A phenylalanine ring sits on a loop of this target, in a site otherwise rich in charged side chains and tyrosines. The target is a BspA family leucine-rich repeat surface protein from Bacteroidales, or possibly one domain of it.

Target sequence: MEIPDKTDMGYMCSHANLCDMETLDISSLDTSEVIRMSYMFGFCEKLTSIDLSRLDTSKAESMRGMFIDCHALTALDLSAFDTSNVEDMSEMFLRCNGLTSLDLSNFDTSKVESMFGMFADCSELVTLNISSFDASNADVGKMFYGCRSLKTVIMKNCSDETVEKIKAELPEGVEIIL

The starting 69-residue minibinder: RPVMFLLRTIKFYISMAKDEGVDEKLVKQAEKFVEEKKKQVKKNPDANESEEIIEEAEEMVEKLREVLK

Computed backbone of the complex, before any changes:
Amino acid sequence: MEIPDKTDMGYMCSHANLCDMETLDISSLDTSEVIRMSYMFGFCEKLTSIDLSRLDTSKAESMRGMFIDCHALTALDLSAFDTSNVEDMSEMFLRCNGLTSLDLSNFDTSKVESMFGMFADCSELVTLNISSFDASNADVGKMFYGCRSLKTVIMKNCSDETVEKIKAELPEGVEIIL
Amino acid sequence: RPVMFLLRTIKFYISMAKDEGVDEKLVKQAEKFVEEKKKQVKKNPDANESEEIIEEAEEMVEKLREVLK
């Protein structure tokens, strides 16, 4: 895999023709200087699992669509992600329509300017933990469009402003756990 | 294959904009863009990797997002 610009891994899987893979080994990938991870694993429709524990996200400013159309993922462990410099999370999980739960409680969203469509068409998602989220300065439009299975959103450490803003986007009947 | 995947995303937002009845002019513009780029990629598969077309497609996504806010 050639990466001519060490700061840009946008569309990595689609550029490298990896979108048909059921598994990916990225343990040797050096992402320590990567600023743009837009669509990095986007369109990997057959990917059933991926070990992200060694991915260095510390300089990432964009994660737009990072997992867009990862239809076959049923779980995703993002506990190793450092999101403290991320400005764009729009579409990050758009049409991850096999995910049933997602824990983002380690995310720092203080610099995030857009969460637009972040979970759109996560149609099987039942439980979402966004307890760490600060959405006070972020666009949250269509964040939960098509989340027809969503039952529980955990927001235990969120400010009142963030809770009100995200609540306005939630489907009817979703329980917010504070 | 980034261009064709982005066209799928544009079609998703077109459908959303139609459902909400917003900005019919932009919707028609976006539909035309999708058809034109599909034809370009079919005639020349290397267009699927074109940075210029990727940027145009990303810009169309942004326009659609703006009217859907």
């Amino acid at each position: 895999m050639e990466i001519p610009d060490k700061t840009d891994m946008g569309y990595m899987c689609s550029h490298a023709n990896l979108c048909d893979m059921e598994t990916l080994d990225i343990s040797s990938l050096d992402t320590s200087e990567v600023i743009r991870m837009s669509y990095m694993f986007g369109f990997c429709e057959k990917l059933t699992s991926i070990d992200l524990s060694r991915l260095d996200t510390s300089k990432a400013e964009s994660m737009r669509g990072m997992f867009i159309d990862c239809h076959a993922l049923t779980a995703l462990d993002l506990s190793a992600f450092d999101t403290s410099n991320v400005e764009d999370m729009s579409e990050m999980f758009l049409r991850c329509n096999g995910l049933t739960s997602l824990d983002l409680s380690n995310f720092d969203t203080s610099k995030v300017e857009s969460m637009f469509g972040m979970f759109a068409d996560c149609s099987e998602l039942v439980t979402l933990n966004i307890s760490s989220f600060d959405a006070s300065n972020a666009d949250v439009g269509k964040m939960f469009y098509g989340c027809r299975s969503l039952k529980t959103v955990i927001m235990k450490n969120c400010s009142d402003e963030t809770v009100e803003k995200i609540k306005a986007e939630l489907p009817e009947g979703v329980e917010i756990i504070l | 294959r980034p261009v064709m995947f982005l066209l799928r995303t544009i079609k998703f937002y077109i459908s959303m904009a139609k459902d909400e009845g917003v900005d019919e002019k932009l919707v028609k513009q976006a539909e035309k863009f999708v058809e034109e780029k599909k034809k370009q990629v079919k005639k020349n598969p290397d267009a699927n990797e074109s940075e210029e077309i990727i940027e145009e497609a990303e810009e169309m996504v942004e326009k659609l997002r703006e009217v859907l806010k």

That ring, the target's Phe116, met both helix 1 and helix 4 of the binder. Each variant was built on the best design so far, called the baseline, and compared with it. All structures and binding changes here were computed, and none was measured.

## Variant 1: E49V and R65L

The binder's Glu49, in helix 3, hydrogen-bonded to target His15. Its Arg65, in helix 4, hydrogen-bonded to target Ser90 and Ser114 and rested on Phe116, close to the like-charged Arg64. The variant behaved as a compromised binder in the prediction and was dropped.

Valine still touched His15 and leucine still touched Phe116, but neither side chain can hydrogen-bond. That loss may have outweighed any relief from charge repulsion.

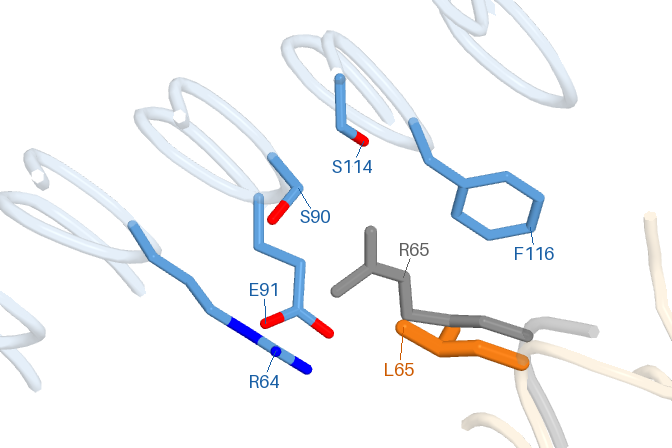
R65L near target Arg64, Ser90, Ser114 and Phe116, with the old side chain gray, the new one orange and target residues blue. These views use one predicted model apiece and draw its polar contacts as dashes; some don't hold up in repeat predictions, and the text doesn't count them.

## Variant 2: R1L, E20N and E62I

The binder's Arg1 (opening loop), Glu20 (helix 1) and Glu62 (helix 4) formed salt bridges with target Asp20, Lys142 and Arg64, respectively. The bottom line was far poorer predicted binding, so the baseline stood.

The variant could not be placed reliably on the target. Removing widely spaced charge pairs together may have left too little to orient it.

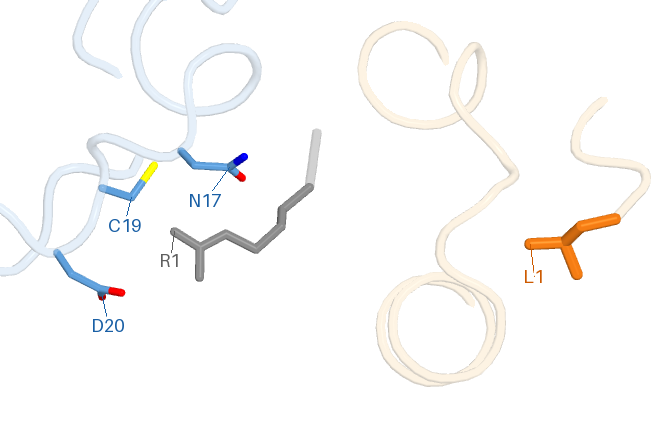
R1L, laid onto the earlier design's pose, near target Asn17, Cys19 and Asp20.

## Variant 3: D19K

Asp19, in the binder's helix 1, only grazed target Tyr145. According to the model, reversing its charge likely diminished binding greatly, and the replacement was discarded.

The lysine settled against Tyr145, but the whole binder shifted. Its Thr9 gained a hydrogen bond to target Arg95, while its Arg1 lost target Asp20 and its Pro2 left target Tyr11 and Ser14. The cost probably came from this wider rearrangement.

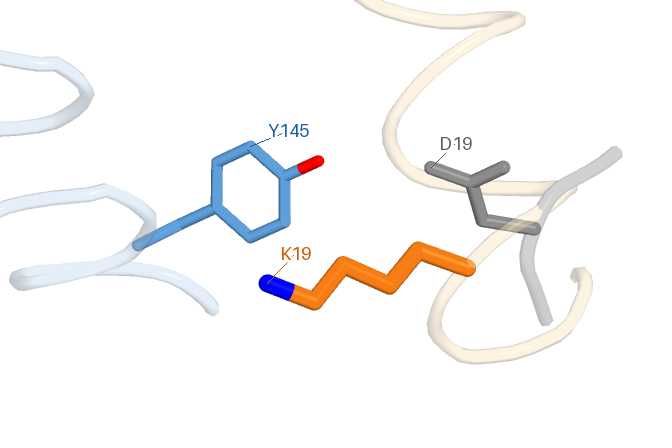
D19K beside target Tyr145.

## Variant 4: Y13Q, E49A and E58Q

The binder's Tyr13, in helix 1, hydrogen-bonded to target Glu91 and leaned on Phe116. Its Glu49 bonded to target His15, and its Glu58, in helix 4, held target Tyr11 and Arg36. Against the baseline, the predicted outcome was a large loss.

No dependable bound arrangement emerged. Losing an aromatic ring along with polar anchors plausibly explains this, though no single replacement can be blamed.

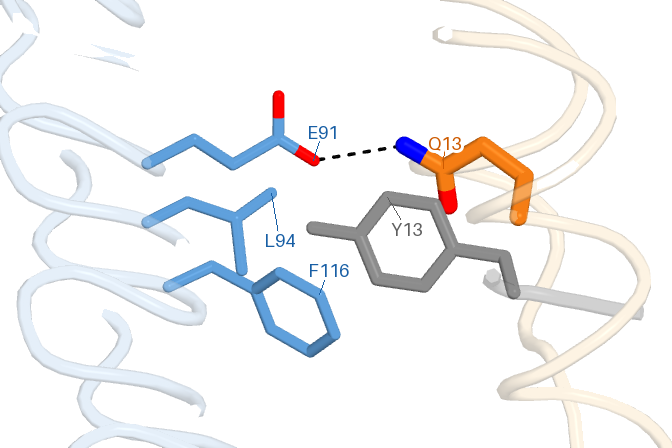
Y13Q with target Glu91, Leu94 and Phe116.

## Variant 5: F12Y

Phe12, in the binder's helix 1, lay against target Leu94, Ala120, Asp121 and Tyr145. This variant was modelled as an improved binder and became the baseline.

Tyrosine kept a ring on Leu94, reached target Arg95 and hydrogen-bonded to Asp121. Its hydroxyl seems to suit a patch where a hydrophobic side chain borders charged ones. The gain came even though binder Arg1 lost its salt bridge.

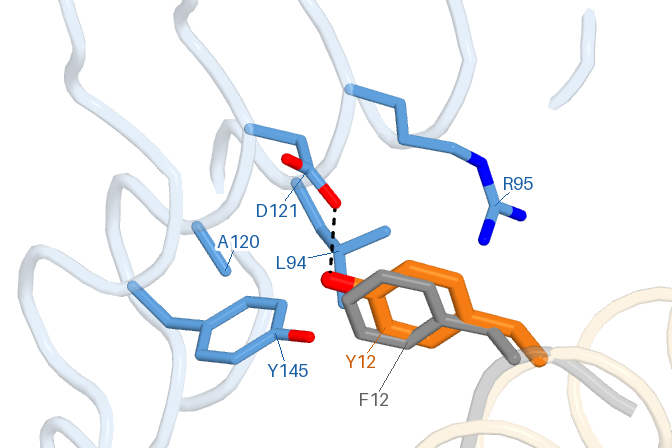
F12Y among target Leu94, Arg95, Asp121 and Tyr145.

## Variant 6: F5G and K69R

The binder's Phe5, in helix 1, covered target Ser14, Cys19 and Phe43. Its terminal Lys69 touched target Phe116 and formed a salt bridge with Asp139. The bottom line was improved predicted binding, and both replacements were carried forward.

Arginine kept the lysine's contacts, glycine scarcely reached Phe43, and binder Glu49 now pressed against target His15. These contacts do not readily explain the gain, but the ring at position 5 was apparently dispensable.

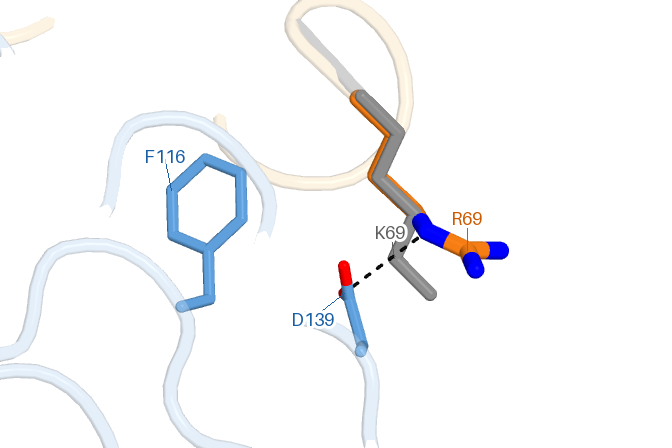
K69R beside target Phe116 and Asp139.

## Variant 7: Y13L

The binder's Tyr13 still lay across target Glu91 and Phe116, hydrogen-bonding to the former. By the model's account, Y13L likely diminished binding, so tyrosine stayed.

Leucine only brushed those residues. New contacts elsewhere, including binder Leu68 on target Phe116, did not compensate. A branched aliphatic side chain probably lacks the reach and flat face this spot favors.

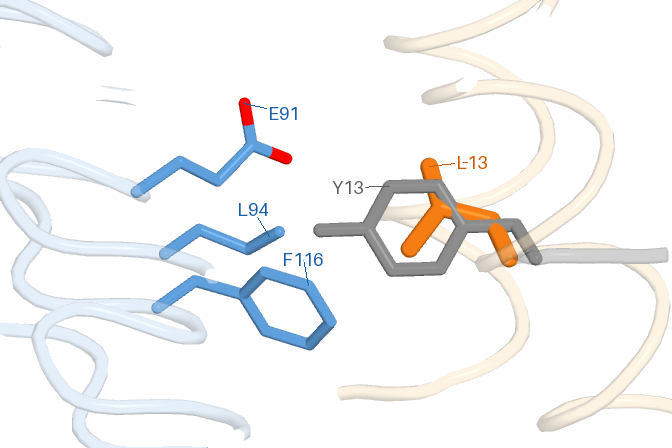
Y13L with target Glu91, Leu94 and Phe116.

## Variant 8: R1Q, Y13S and E20Q

The binder's Arg1 now touched target Cys19 and shared a backbone hydrogen bond with Ser14. Its Tyr13 met target Glu91 and Phe116, and its Glu20 paired with target Lys142. Relative to the baseline, the computed result was a heavy loss.

Gln1 kept the backbone bond, but Ser13 made no lasting contact, and Gln20 traded the salt bridge for a hydrogen bond. Given Y13L, the missing ring probably contributed.

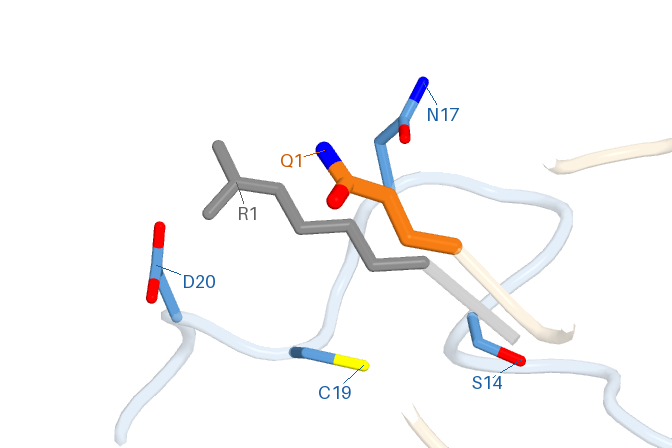
R1Q near target Ser14, Asn17, Cys19 and Asp20.

## Variant 9: R65E and L68F

In helix 4, the binder's Arg65 bonded to target Ser90 and Ser114 beside Arg64, and its Leu68 rested on target Lys142. The variant behaved as a weaker binder in the model and was set aside.

Glu65 formed a salt bridge with Arg64 but sat near the target's negative Glu91, while Phe68 touched target Phe116 and Lys142. Binder Glu62 lost Arg64, and binder Arg69 came off Phe116, perhaps crowded out by the new ring.

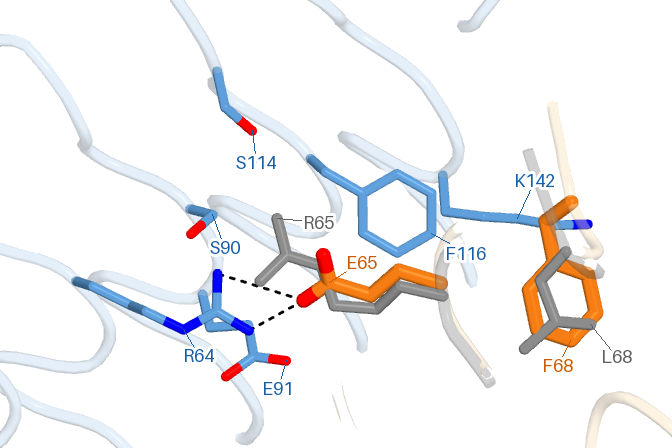
R65E and L68F with target Arg64, Glu91, Phe116 and Lys142.

## Variant 10: R1G, Y13F and R65E

The binder's Arg1 contacted target Ser14 and Cys19, its Tyr13 bonded to target Glu91, and its Arg65 faced target Arg64. The bottom line was better predicted binding, and all three replacements entered the baseline.

Gly1 kept the Ser14 bond, which needs no side chain. Phe13 gave up the hydrogen bond but lay against target Glu91, Leu94 and Phe116, suggesting that the ring mattered more than the hydroxyl. Glu65 again took over Arg64 from binder Glu62. Since R65E also appeared in the previous variant, its own contribution remained uncertain.

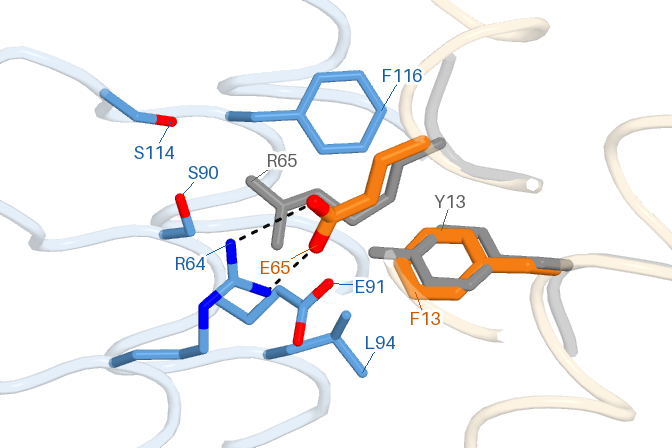
R65E and Y13F with target Arg64, Glu91, Leu94 and Phe116.

## Variant 11: F13K and M16D

The binder's Phe13 covered target Glu91, Leu94 and Phe116. One turn along, its Met16 lay against target Lys142 and Tyr145. The model indicated that this pair likely diminished binding sharply.

Lys13 formed a salt bridge with Glu91, but Asp16 found no stable partner, and binder Tyr12 lost its Leu94 contact and Asp121 hydrogen bond. A charge pair was apparently a poor substitute for hydrophobic packing here.

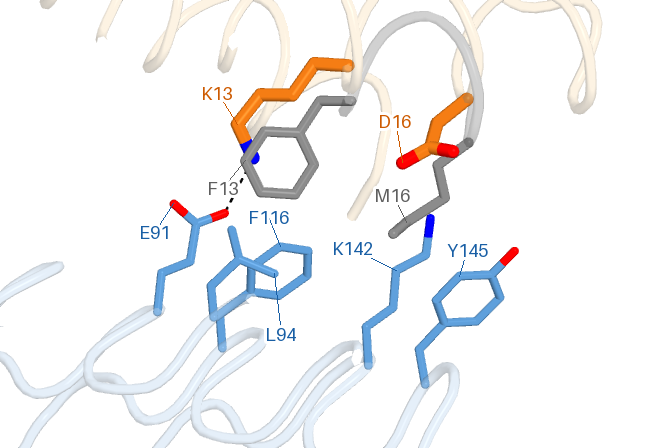
F13K and M16D with target Glu91, Leu94, Phe116, Lys142 and Tyr145.

## Variant 12: E49N, E52K and V61I

The binder's Glu49 hydrogen-bonded to target His15. In helix 4, its Glu52 had no regular partner and its Val61 skimmed target Arg64 and Glu91. Compared with the baseline, the predicted outcome was a wash, and nothing was carried forward.

Asn49 preserved the hydrogen bond, Lys52 stayed unengaged and Ile61 remained marginal. The interface probably changed too little to matter.

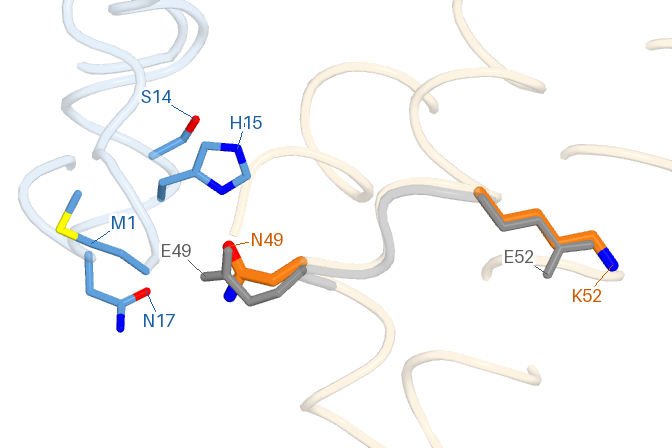
E49N and E52K with target Ser14, His15 and Asn17.

## Variant 13: T9Y

Thr9, in the binder's helix 1, sat against target Ile68. This variant came out as a compromised binder in the prediction, so threonine stayed.

Tyrosine kept Ile68 and added hydrogen bonds to target Tyr39 and Glu91. However, binder Leu6 lost Tyr39 and binder Phe13 lost target Leu94. The bulky ring seems to have made its contacts at its neighbors' expense.

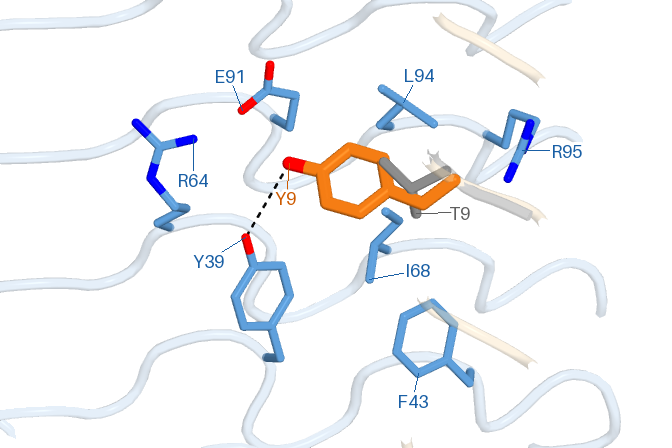
T9Y among target Tyr39, Ile68, Glu91 and Leu94.

## Variant 14: F13Q, E58D and L68V

The binder's Phe13 spanned target Glu91, Leu94 and Phe116, and its Glu58 held target Tyr11 and Arg36. Its Leu68 touched Phe116 and bonded through the backbone to target Lys142. The bottom line was much poorer predicted binding.

Gln13 offered only a hydrogen bond to Glu91, the shorter Asp58 switched to target Arg64, and Val68 lost the backbone bond. Removing the ring was again a likely contributor.

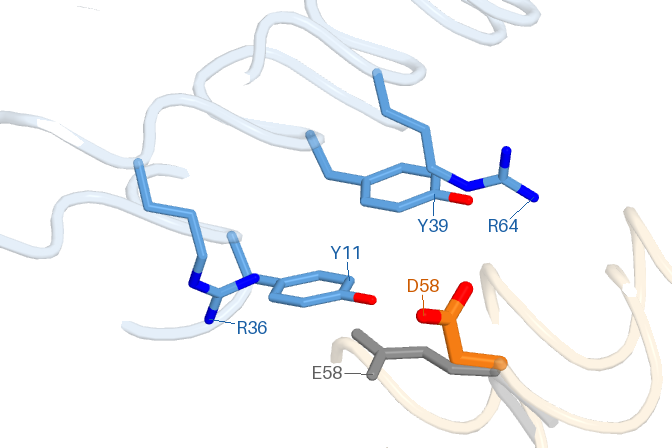
E58D with target Tyr11, Arg36, Tyr39 and Arg64.

## Variant 15: E49M, E58D and R69L

The binder's Glu49 bonded to target His15, its Glu58 to target Tyr11 and Arg36, and its Arg69 to target Asp139. Going by the model, these replacements likely diminished binding, and the baseline stood.

Met49 made only glancing contacts, and Leu69 kept its packing without the salt bridge. Asp58 again left its partners, this time for target Tyr39 and Arg64, suggesting that reaching Tyr11 and Arg36 takes glutamate's length.

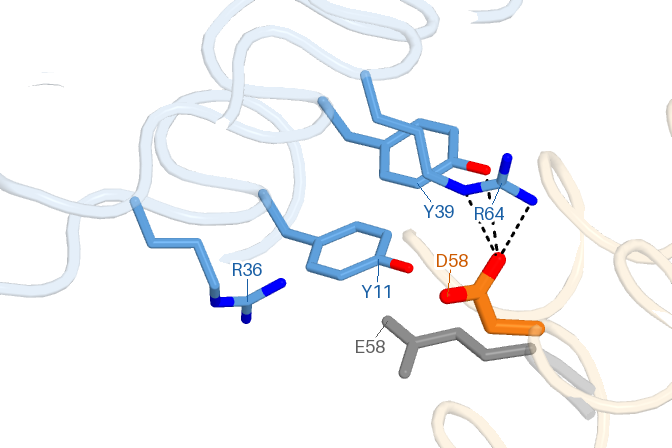
E58D in this variant, near target Tyr11, Arg36, Tyr39 and Arg64.

## What the target wants

Variant 10 was the best design overall, carrying R1G, F5G, F12Y, Y13F, R65E and K69R. It was predicted to bind far better than the start, with a confidently modelled interface.

Final sequence: GPVMGLLRTIKYFISMAKDEGVDEKLVKQAEKFVEEKKKQVKKNPDANESEEIIEEAEEMVEKLEEVLR

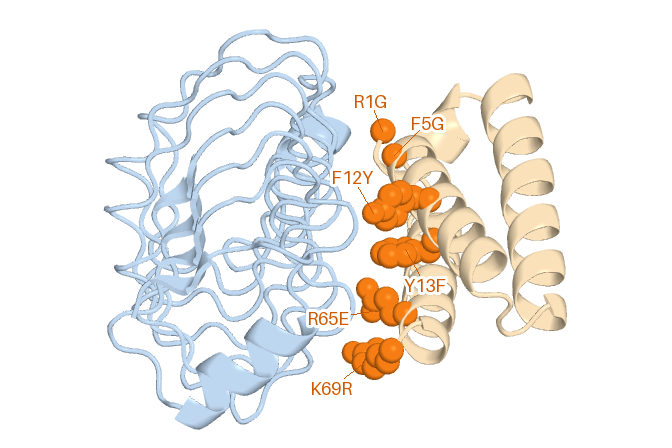
The final complex, with the target pale blue, the binder pale orange and side chains that differ from the start as orange spheres.

The predictions favor an aromatic center on binder helix 1. Tyrosine at 12, the only replacement shown to help on its own, pairs a ring on target Leu94 with a hydrogen bond to Asp121. Position 13 wants a ring against target Phe116, and every variant without one fared worse. Nearby, the favored design has a small threonine at 9 and a hydrophobic methionine at 16, while glycine serves at 1 and 5.

Around that center, the predictions favor complementary charges, although these were only changed in combination: binder Glu20 for target Lys142, Glu58 for target Arg36, Glu65 for target Arg64, and Arg69 for target Asp139. Position 49 appears to need only a hydrogen-bonding partner for target His15. The predictions argue against lysine at 19, tyrosine's bulk at 9, charges at 13 and 16 together, a shortened acid at 58, and stripping several polar anchors at once.